The target was a bacterial DUF2949 domain-containing protein, and the sequence used may represent just one domain of it. The binding site lay across helices and their adjoining loops, where nonpolar side chains mingled with polar and acidic ones.

Target sequence: MVVCSHPQPMPSEALQQFLQRRLGLSTNALNLGMRQAELEQAPLPIVLWSFGLLSLEQLQQVLDWQNTQE

Starting nanobody (VHH): QWQLVESGGGLVQAGGSLRLSCTASGFTVGDNVMGWYRQTAGNEREWVAFILITGSTLYADSVKGRFTISRDNAKNTVYLQMNSLKPEDTAVYYCATHHRGPSGARVYWGQGTPVTVSS

Predicted starting complex, target first:
């Protein structure tokens, strides 16, 4: 009902595209990671890494990329 | 056994600063992904900041530019420097580590340290 039920922003479309297009993450893995990140209220890249969907090197690439976008 | 103990919380005026500490036992902070979460009354816990094994950091948008996560591997301790505090930062702050093990993903939590920011 009220917007207060979403205290953290959803992962940006740019991040989702980076994961799929640059890192080759499947749509199914992305959706699983996004659902799990919302449930845990944790950052999407950390969740993906912890579930084995990203390597540590890929996680580093995401964070490096994010720093250049902001 | 893996344990995390937070300290450094307290009462501070808006615009002020606090530094939180999280000391680990049973594992080395430098070999793990370490992070801070916070939880306000009646809400879900939300992530605040992380530091990777490599030393790279990640911040929630609401704290970028104001909070800094760091670690001191010699003391096996992670810090959260909180500057320009706002009443909205009032929460219980939890240290956490996300662990990727053979039996799956796990999150280990501290017991929390309360921070109150008065207007």
């Amino acid at each position: 009902m009220v917007v207060c039920s979403h205290p953290q922003p959803m992962p940006s479309e740019a991040l989702q595209q980076f994961l799929q297009r640059r890192l080759g993450l499947s749509t199914n893995a992305l959706n699983l990671g996004m659902r799990q990140a919302e449930l845990e209220q944790a950052p999407l890249p950390i969740v993906l890494w912890s579930f084995g969907l990203l390597s540590l090197e890929q996680l580093q690439q995401v964070l490096d990329w994010q720093n250049t976008q902001e | 056994q893996w344990q995390l103990v937070e300290s450094g919380g307290g009462l501070v005026q808006a615009g002020g600063s606090l530094r939180l500490s999280c000391t680990a036992s049973g594992f080395t902070v430098g070999d793990n992904v370490m992070g801070w979460y916070r939880q306000t009354a009646g809400n879900e816990r939300e992530w605040v900041a992380f530091i990777l094994i490599t030393g790279s950091t990640l911040y929630a948008d609401s704290v970028k530019g104001r909070f800094t996560i760091s670690r001191d591997n010699a003391k096996n301790t992670v810090y959260l420097q909180m500057n320009s505090l706002k009443p909205e930062d009032t929460a219980v702050y939890y240290c956490a580590t996300h662990h990727r093990g053979p039996s799956g993903a796990r999150v280990y939590w501290g017991q929390g340290t309360p921070v109150t920011v008065s207007s």

All structures were computed rather than measured, and each change in binding reflects how a structure prediction model rated that variant's interface. Residues are numbered sequentially along each chain, not by an antibody scheme.

At the start, the nanobody met the target with its three binding loops, CDR1, CDR2 and CDR3, and with part of its framework. Each round made one swap in the nanobody and ranked the variant against the best design so far, called the reference.

## Round 1: V107I

Val107, in CDR3, had no steady contact with the target. The V107I variant was predicted to bind more strongly than the starting design and became the reference. Ile107 rested against target Glu40, and binder Thr54 gained packing against target Gln60. Isoleucine is one carbon larger than valine, which probably let it reach the glutamate.

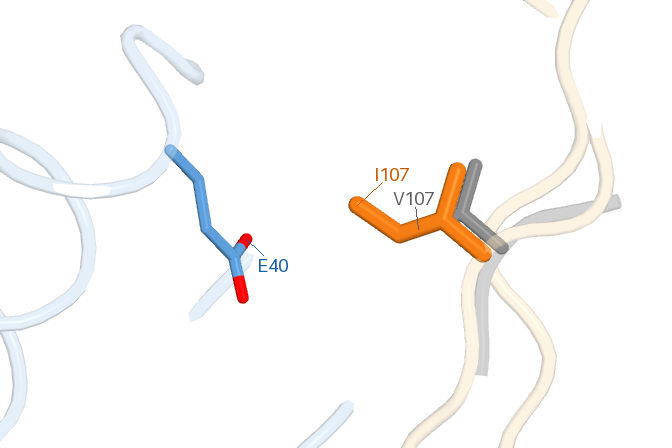
The V107I swap, with the old side chain in gray, the new one in orange and target Glu40 in blue. Only one of the repeated predictions is pictured each time, with dashes for its possible hydrogen bonds; some don't hold up in repeat predictions, and the text doesn't count them.

## Round 2: I107R

Ile107 lay against target Glu40. Carrying I107R, the nanobody matched the reference in predicted binding, so isoleucine stayed. Arginine kept the packing and added a salt bridge to Glu40 and a hydrogen bond to its backbone, while binder Leu58 lost touch with target Leu63. The cost of pulling charged groups out of water may have cancelled the new attraction.

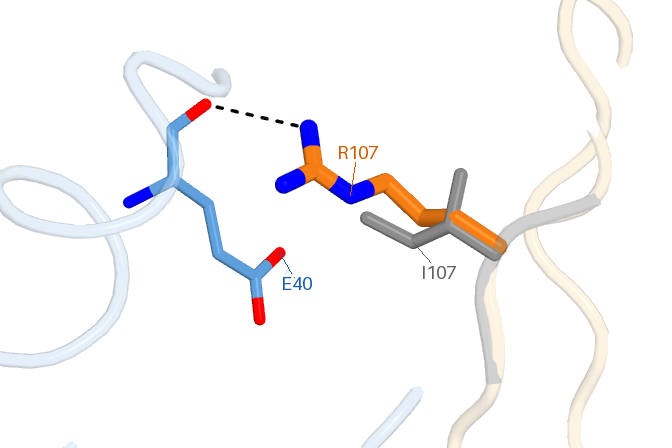
The I107R swap beside target Glu40.

## Round 3: R100L

Arg100, in CDR3, hydrogen-bonded to the backbone of target Trp49 and Leu54 and leaned on Trp49 and Ser50. The expected effect of R100L on affinity was detrimental. No reliable pose emerged, so leucine's contacts could not be read. Its side chain cannot donate hydrogen bonds, which suggests that the backbone links mattered.

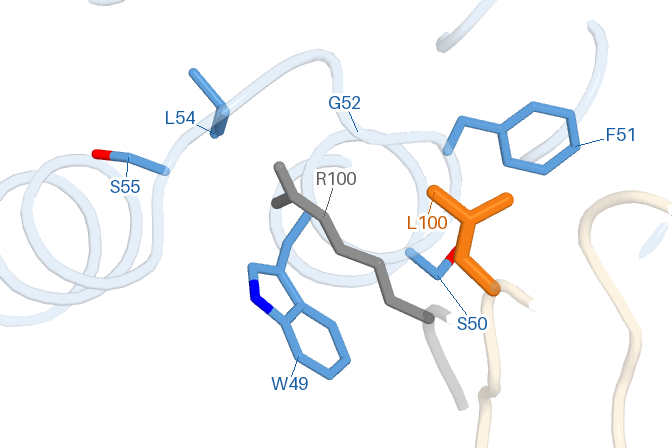
R100L, with target Trp49, Ser50, Leu54 and their neighbours.

## Round 4: R100H

Histidine next replaced Arg100, the hydrogen-bond donor to the backbone of target Trp49 and Leu54. Modelled binding of this variant was weaker than that of the reference. His100 still touched target Trp49 but bonded to the backbone of Ser50 instead. The ring was probably too short to reproduce arginine's bonds.

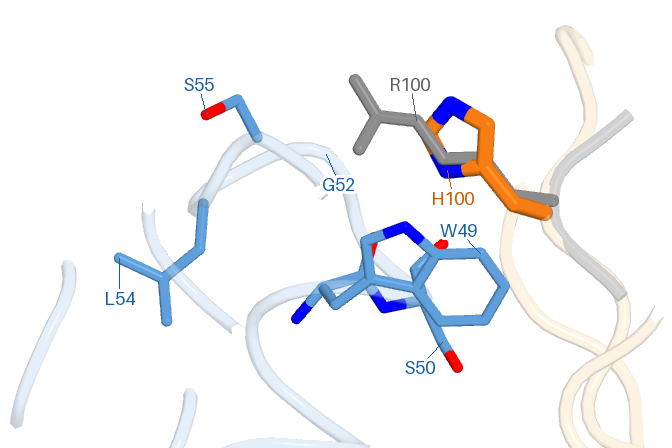
R100H near target Trp49, Ser50, Gly52, Leu54 and Ser55.

## Round 5: A105S

Ala105, in CDR3, sat against target Ser50 and Phe51. With A105S, the nanobody was predicted to bind about as well as the reference, and alanine was retained. Serine preserved that packing and added a hydrogen bond to target Ser50. A hydroxyl also bonds well to water, so exchanging water for a protein partner may have gained little.

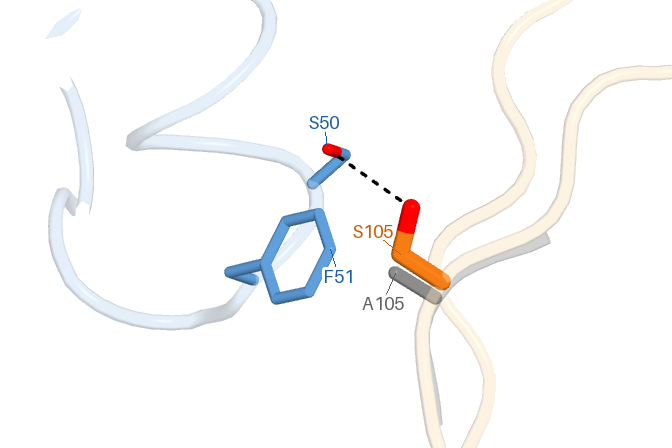
A105S beside target Ser50 and Phe51.

## Round 6: V33M

Val33, in CDR1, touched the nonpolar side chains of target Ile46 and Trp49. No effect on affinity was expected from V33M, and the reference stood. Methionine kept those partners and reached target Leu59, but binder Ile107 lost its contact with target Glu40. The flexible chain seemed to fit, with the local gain perhaps offset by the loss elsewhere.

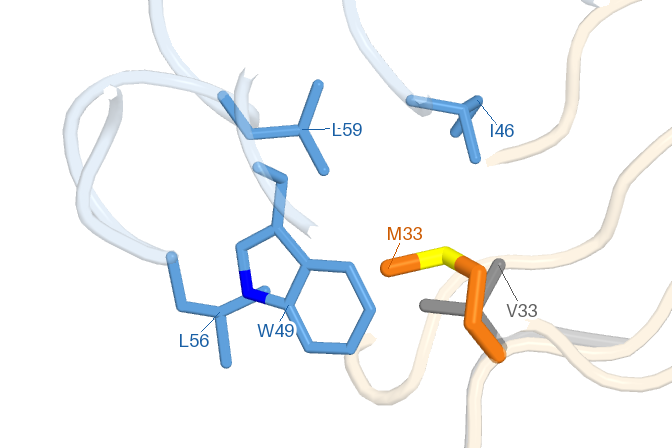
V33M among target Ile46, Trp49, Leu56 and Leu59.

## Round 7: L52W

Leu52, in CDR2, nestled against target Leu59 and Leu63. Computed binding for the L52W variant was weaker than for the reference. Tryptophan touched the same leucines and also target Ile46, which binder Val33 no longer reached. The large ring may have gained its contact by displacing a neighbour that already fitted well.

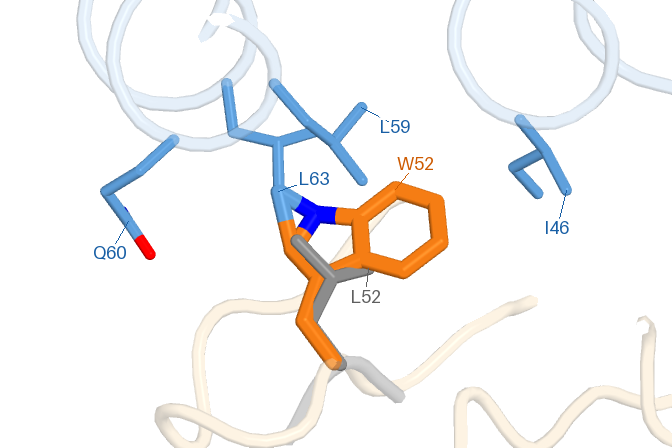
L52W with target Ile46, Leu59, Gln60 and Leu63.

## Round 8: V33E

Val33 offered a small hydrocarbon surface to target Ile46 and Trp49. The nanobody carrying V33E fell short of the reference in predicted binding. It could not be placed on the target with confidence, leaving only general chemistry as a guide. Burying a carboxylate among nonpolar side chains is costly, and that was a plausible cause.

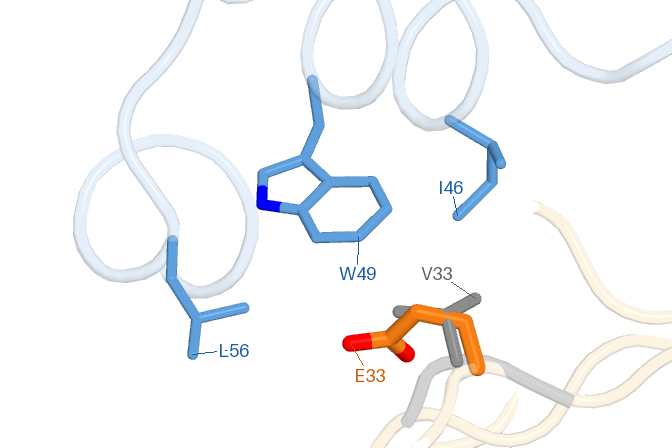
V33E near target Ile46, Trp49 and Leu56.

## Round 9: H98W

His98, in CDR3, rested on target Ile46. H98W was predicted to harm affinity. The modelled complex was too uncertain to assign new contacts. Tryptophan's double ring might not have fitted the space that histidine occupied, and it also presents its polar nitrogen differently.

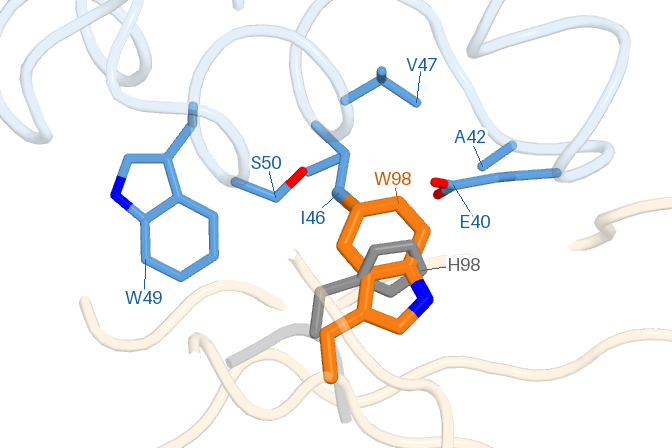
H98W with target Ile46, Trp49, Ser50 and nearby residues.

## Round 10: V33W

Tryptophan was tried in place of Val33, which contacted target Ile46 and Trp49. This variant's predicted binding was far weaker than the reference's, and no dependable pose was found. Since flexible methionine had been tolerated here, the likely problem was the breadth and rigidity of the ring.

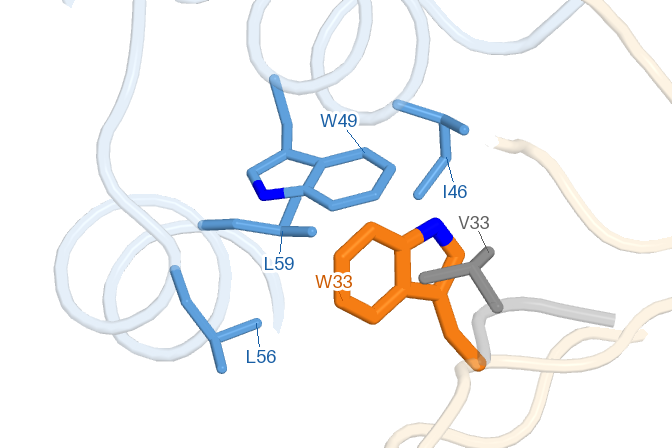
V33W among target Ile46, Trp49, Leu56 and Leu59.

## Round 11: H98V

Valine took the place of His98, a packing partner of target Ile46. With H98V, the nanobody underperformed the reference in modelled binding, and its position on the target was unresolved. A smaller side chain had now fared poorly as well as a larger one, hinting that histidine's particular shape or polarity mattered.

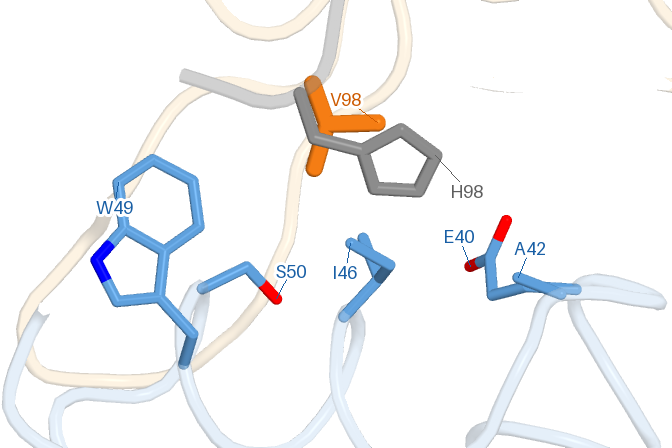
H98V with target Glu40, Ala42, Ile46, Trp49 and Ser50.

## Round 12: S56T

Ser56, in CDR2, made a hydrogen bond to target Gln60. The predicted effect of S56T on affinity was beneficial, and the swap joined V107I in the reference. Threonine kept the bond and added packing against target Leu63. Binder Thr57 gained a backbone hydrogen bond to target Asn67, although binder Ile53 parted from target Leu56. The extra methyl group probably helped by covering nonpolar surface while the hydroxyl kept its partner.

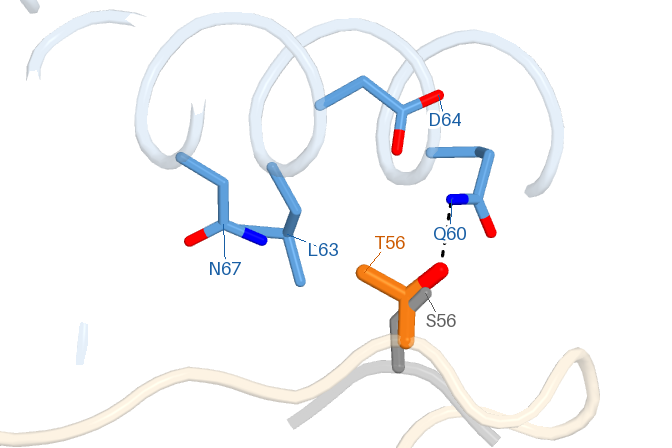
S56T beside target Gln60, Leu63, Asp64 and Asn67.

## Round 13: F50I

Phe50, in CDR2, lay against target Pro43 and Ile46. Binding of the F50I variant was computed to be far weaker than that of the reference. Isoleucine touched the same residues, and binder Thr56 lost its contact with target Leu63. Those changes hardly explained so large a drop, but a flat aromatic ring may cover proline better than a smaller, branched chain can.

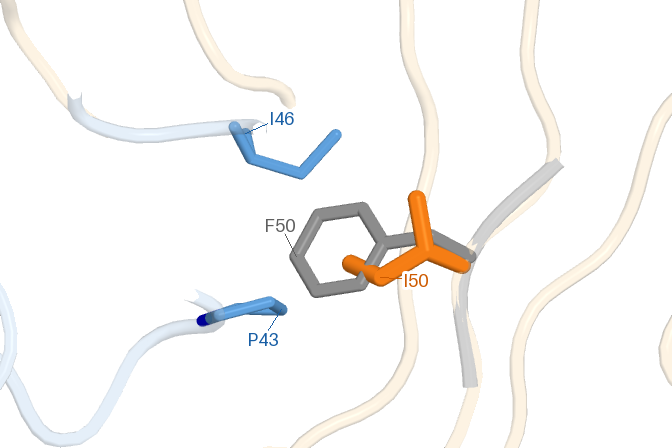
F50I beside target Pro43 and Ile46.

## Round 14: R100K

Arg100 combined packing against target Trp49 and Ser50 with hydrogen bonds to the target backbone. Carrying R100K, the nanobody trailed the reference in predicted binding. Lysine preserved the packing and the positive charge but lost the bonds. Together with leucine and histidine, this pointed to a need for the reach and geometry of arginine's guanidinium group.

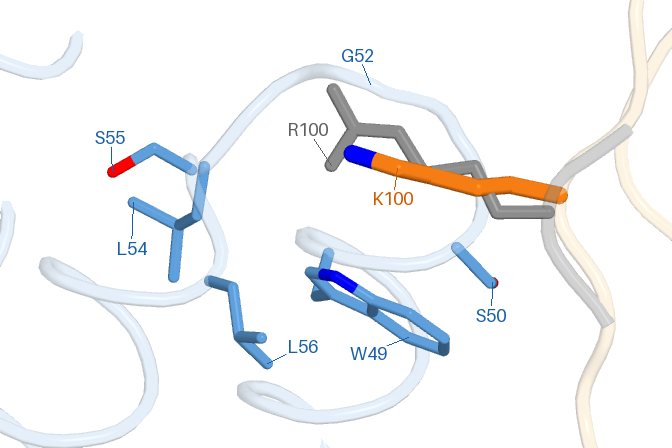
R100K with target Trp49, Ser50, Leu54 and surrounding residues.

## Round 15: I107N

Ile107 leaned on target Glu40. The expected effect of I107N on affinity was unfavourable. Asparagine formed a hydrogen bond to Glu40 but gave up the packing. Isoleucine and arginine both lay against this glutamate, whereas valine and asparagine did not, so close packing seemed to count for more than polar pairing.

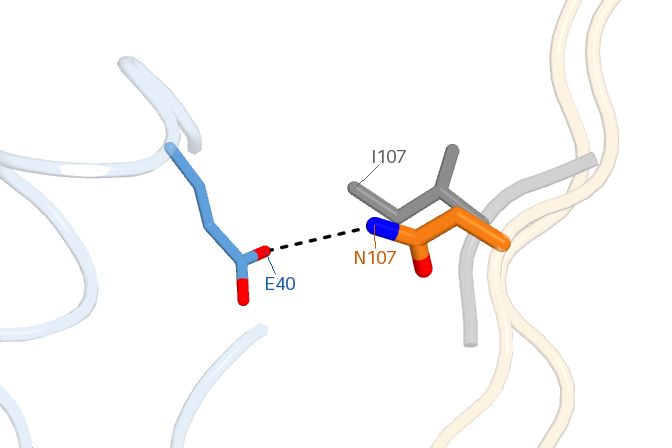
I107N next to target Glu40.

## Round 16: H98M

Methionine replaced His98, whose target contact was Ile46. Predicted binding for this variant was much weaker than for the reference. Met98 touched target Ile46 and Ser50, but binder Tyr37, Leu52 and Thr57 lost their respective contacts with target Ala42, Gln60 and Asn67. Such scattered losses suggested that histidine helped seat the whole nanobody, which would also fit the tryptophan and valine results.

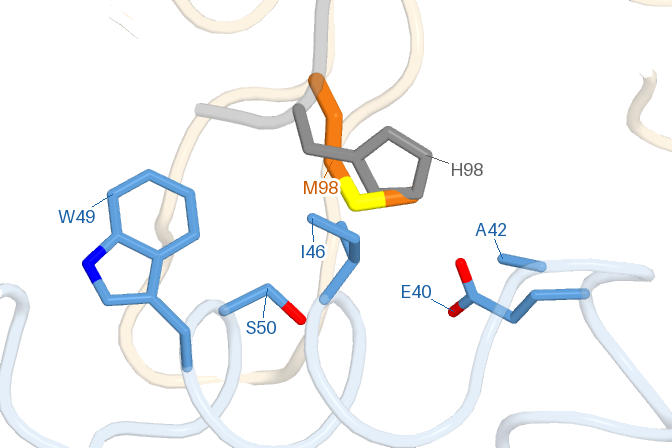
H98M among target Glu40, Ala42, Ile46, Trp49 and Ser50.

## Round 17: L58W

Leu58, in CDR2, bridged target Pro43 and Leu63. The nanobody with L58W did less well than the reference in computed binding. Tryptophan kept those partners and added target Pro45 and Gln66. Binder Glu44 gained a hydrogen bond to target Gln41 and binder Ile53 regained target Leu56, while binder Thr56 lost target Leu63. The broader contact did not account for the outcome, though the ring may have crowded Thr56.

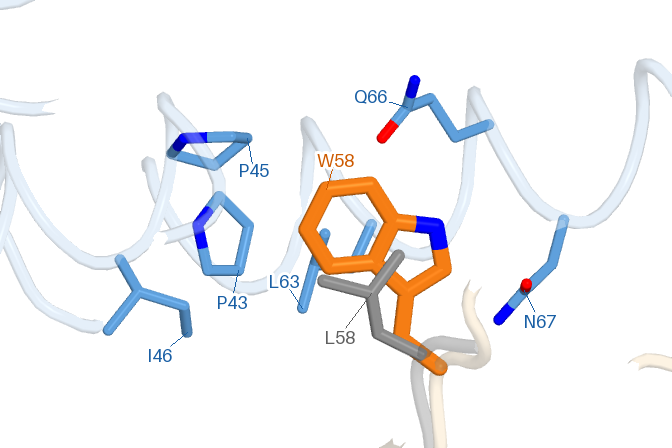
L58W with target Pro43, Pro45, Leu63, Gln66 and their neighbours.

## Round 18: L52I

In the reference, Leu52 touched target Leu59, Gln60 and Leu63. The predicted effect of L52I on affinity was strongly beneficial, and the swap was kept. Ile52 held the leucines but not Gln60, and binder Ile53 returned to target Leu56. Binder Thr54 stopped packing against target Gln60, and binder Thr57 lost its bond to target Asn67. The contacts alone did not explain the size of the gain. Isoleucine branches closer to the backbone than leucine, which may have settled CDR2 more snugly against the target's leucines.

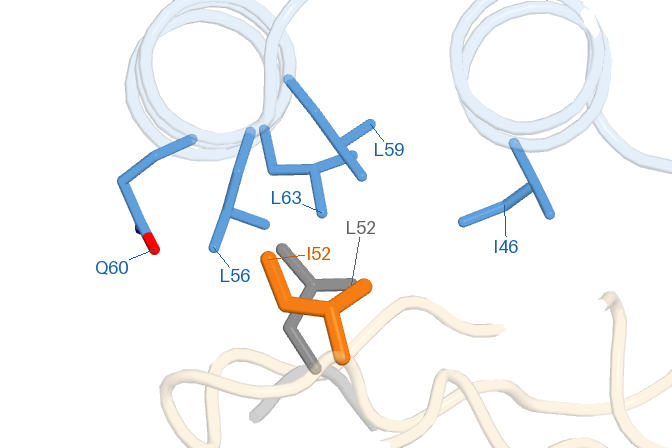
L52I among target Ile46, Leu56, Leu59, Gln60 and Leu63.

## The best design and what the predictions favoured

The best design of the series carried V107I+S56T+L52I. Its predicted binding was far stronger than the starting nanobody's, and its interface was modelled with confidence.

Final sequence: QWQLVESGGGLVQAGGSLRLSCTASGFTVGDNVMGWYRQTAGNEREWVAFIIITGTTLYADSVKGRFTISRDNAKNTVYLQMNSLKPEDTAVYYCATHHRGPSGARIYWGQGTPVTVSS

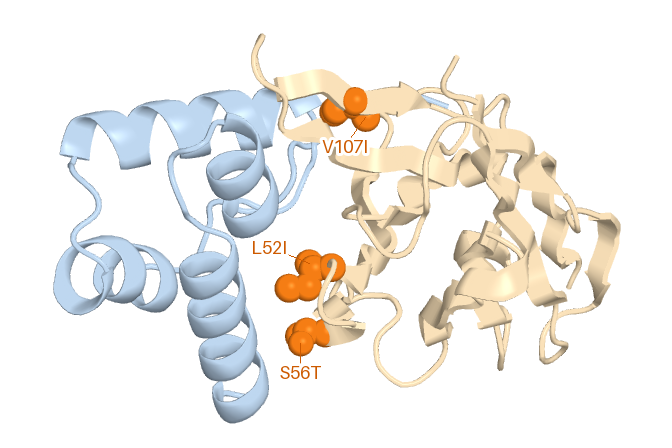
The final complex, with the target in pale blue, the nanobody in pale orange and the side chains changed by V107I+S56T+L52I as orange spheres.

The predictions favoured closely fitted nonpolar side chains over the target's hydrophobic patch. These were an aromatic Phe50 against target Pro43 and Ile46, a branched Ile52 against target Leu59 and Leu63, Leu58 between target Pro43 and Leu63, and valine or methionine at binder position 33. Framework residues Tyr37, Glu44, Glu46 and Trp47 met the target's loops, but their importance went untested.

Around that patch, the preferred binder had Arg100 to bond to the target backbone, His98 against target Ile46, Thr56 to bond to target Gln60 while touching Leu63, and a side chain at position 107 able to lie against target Glu40. Extra polar bonds from binder positions 105 and 107 brought no predicted gain.

The predictions argued against tryptophan at binder positions 33, 52, 58 and 98, glutamate at 33, isoleucine at 50, asparagine at 107, and every replacement tried for His98 or Arg100. Overall, they favoured small refinements of shape over added bulk or charge.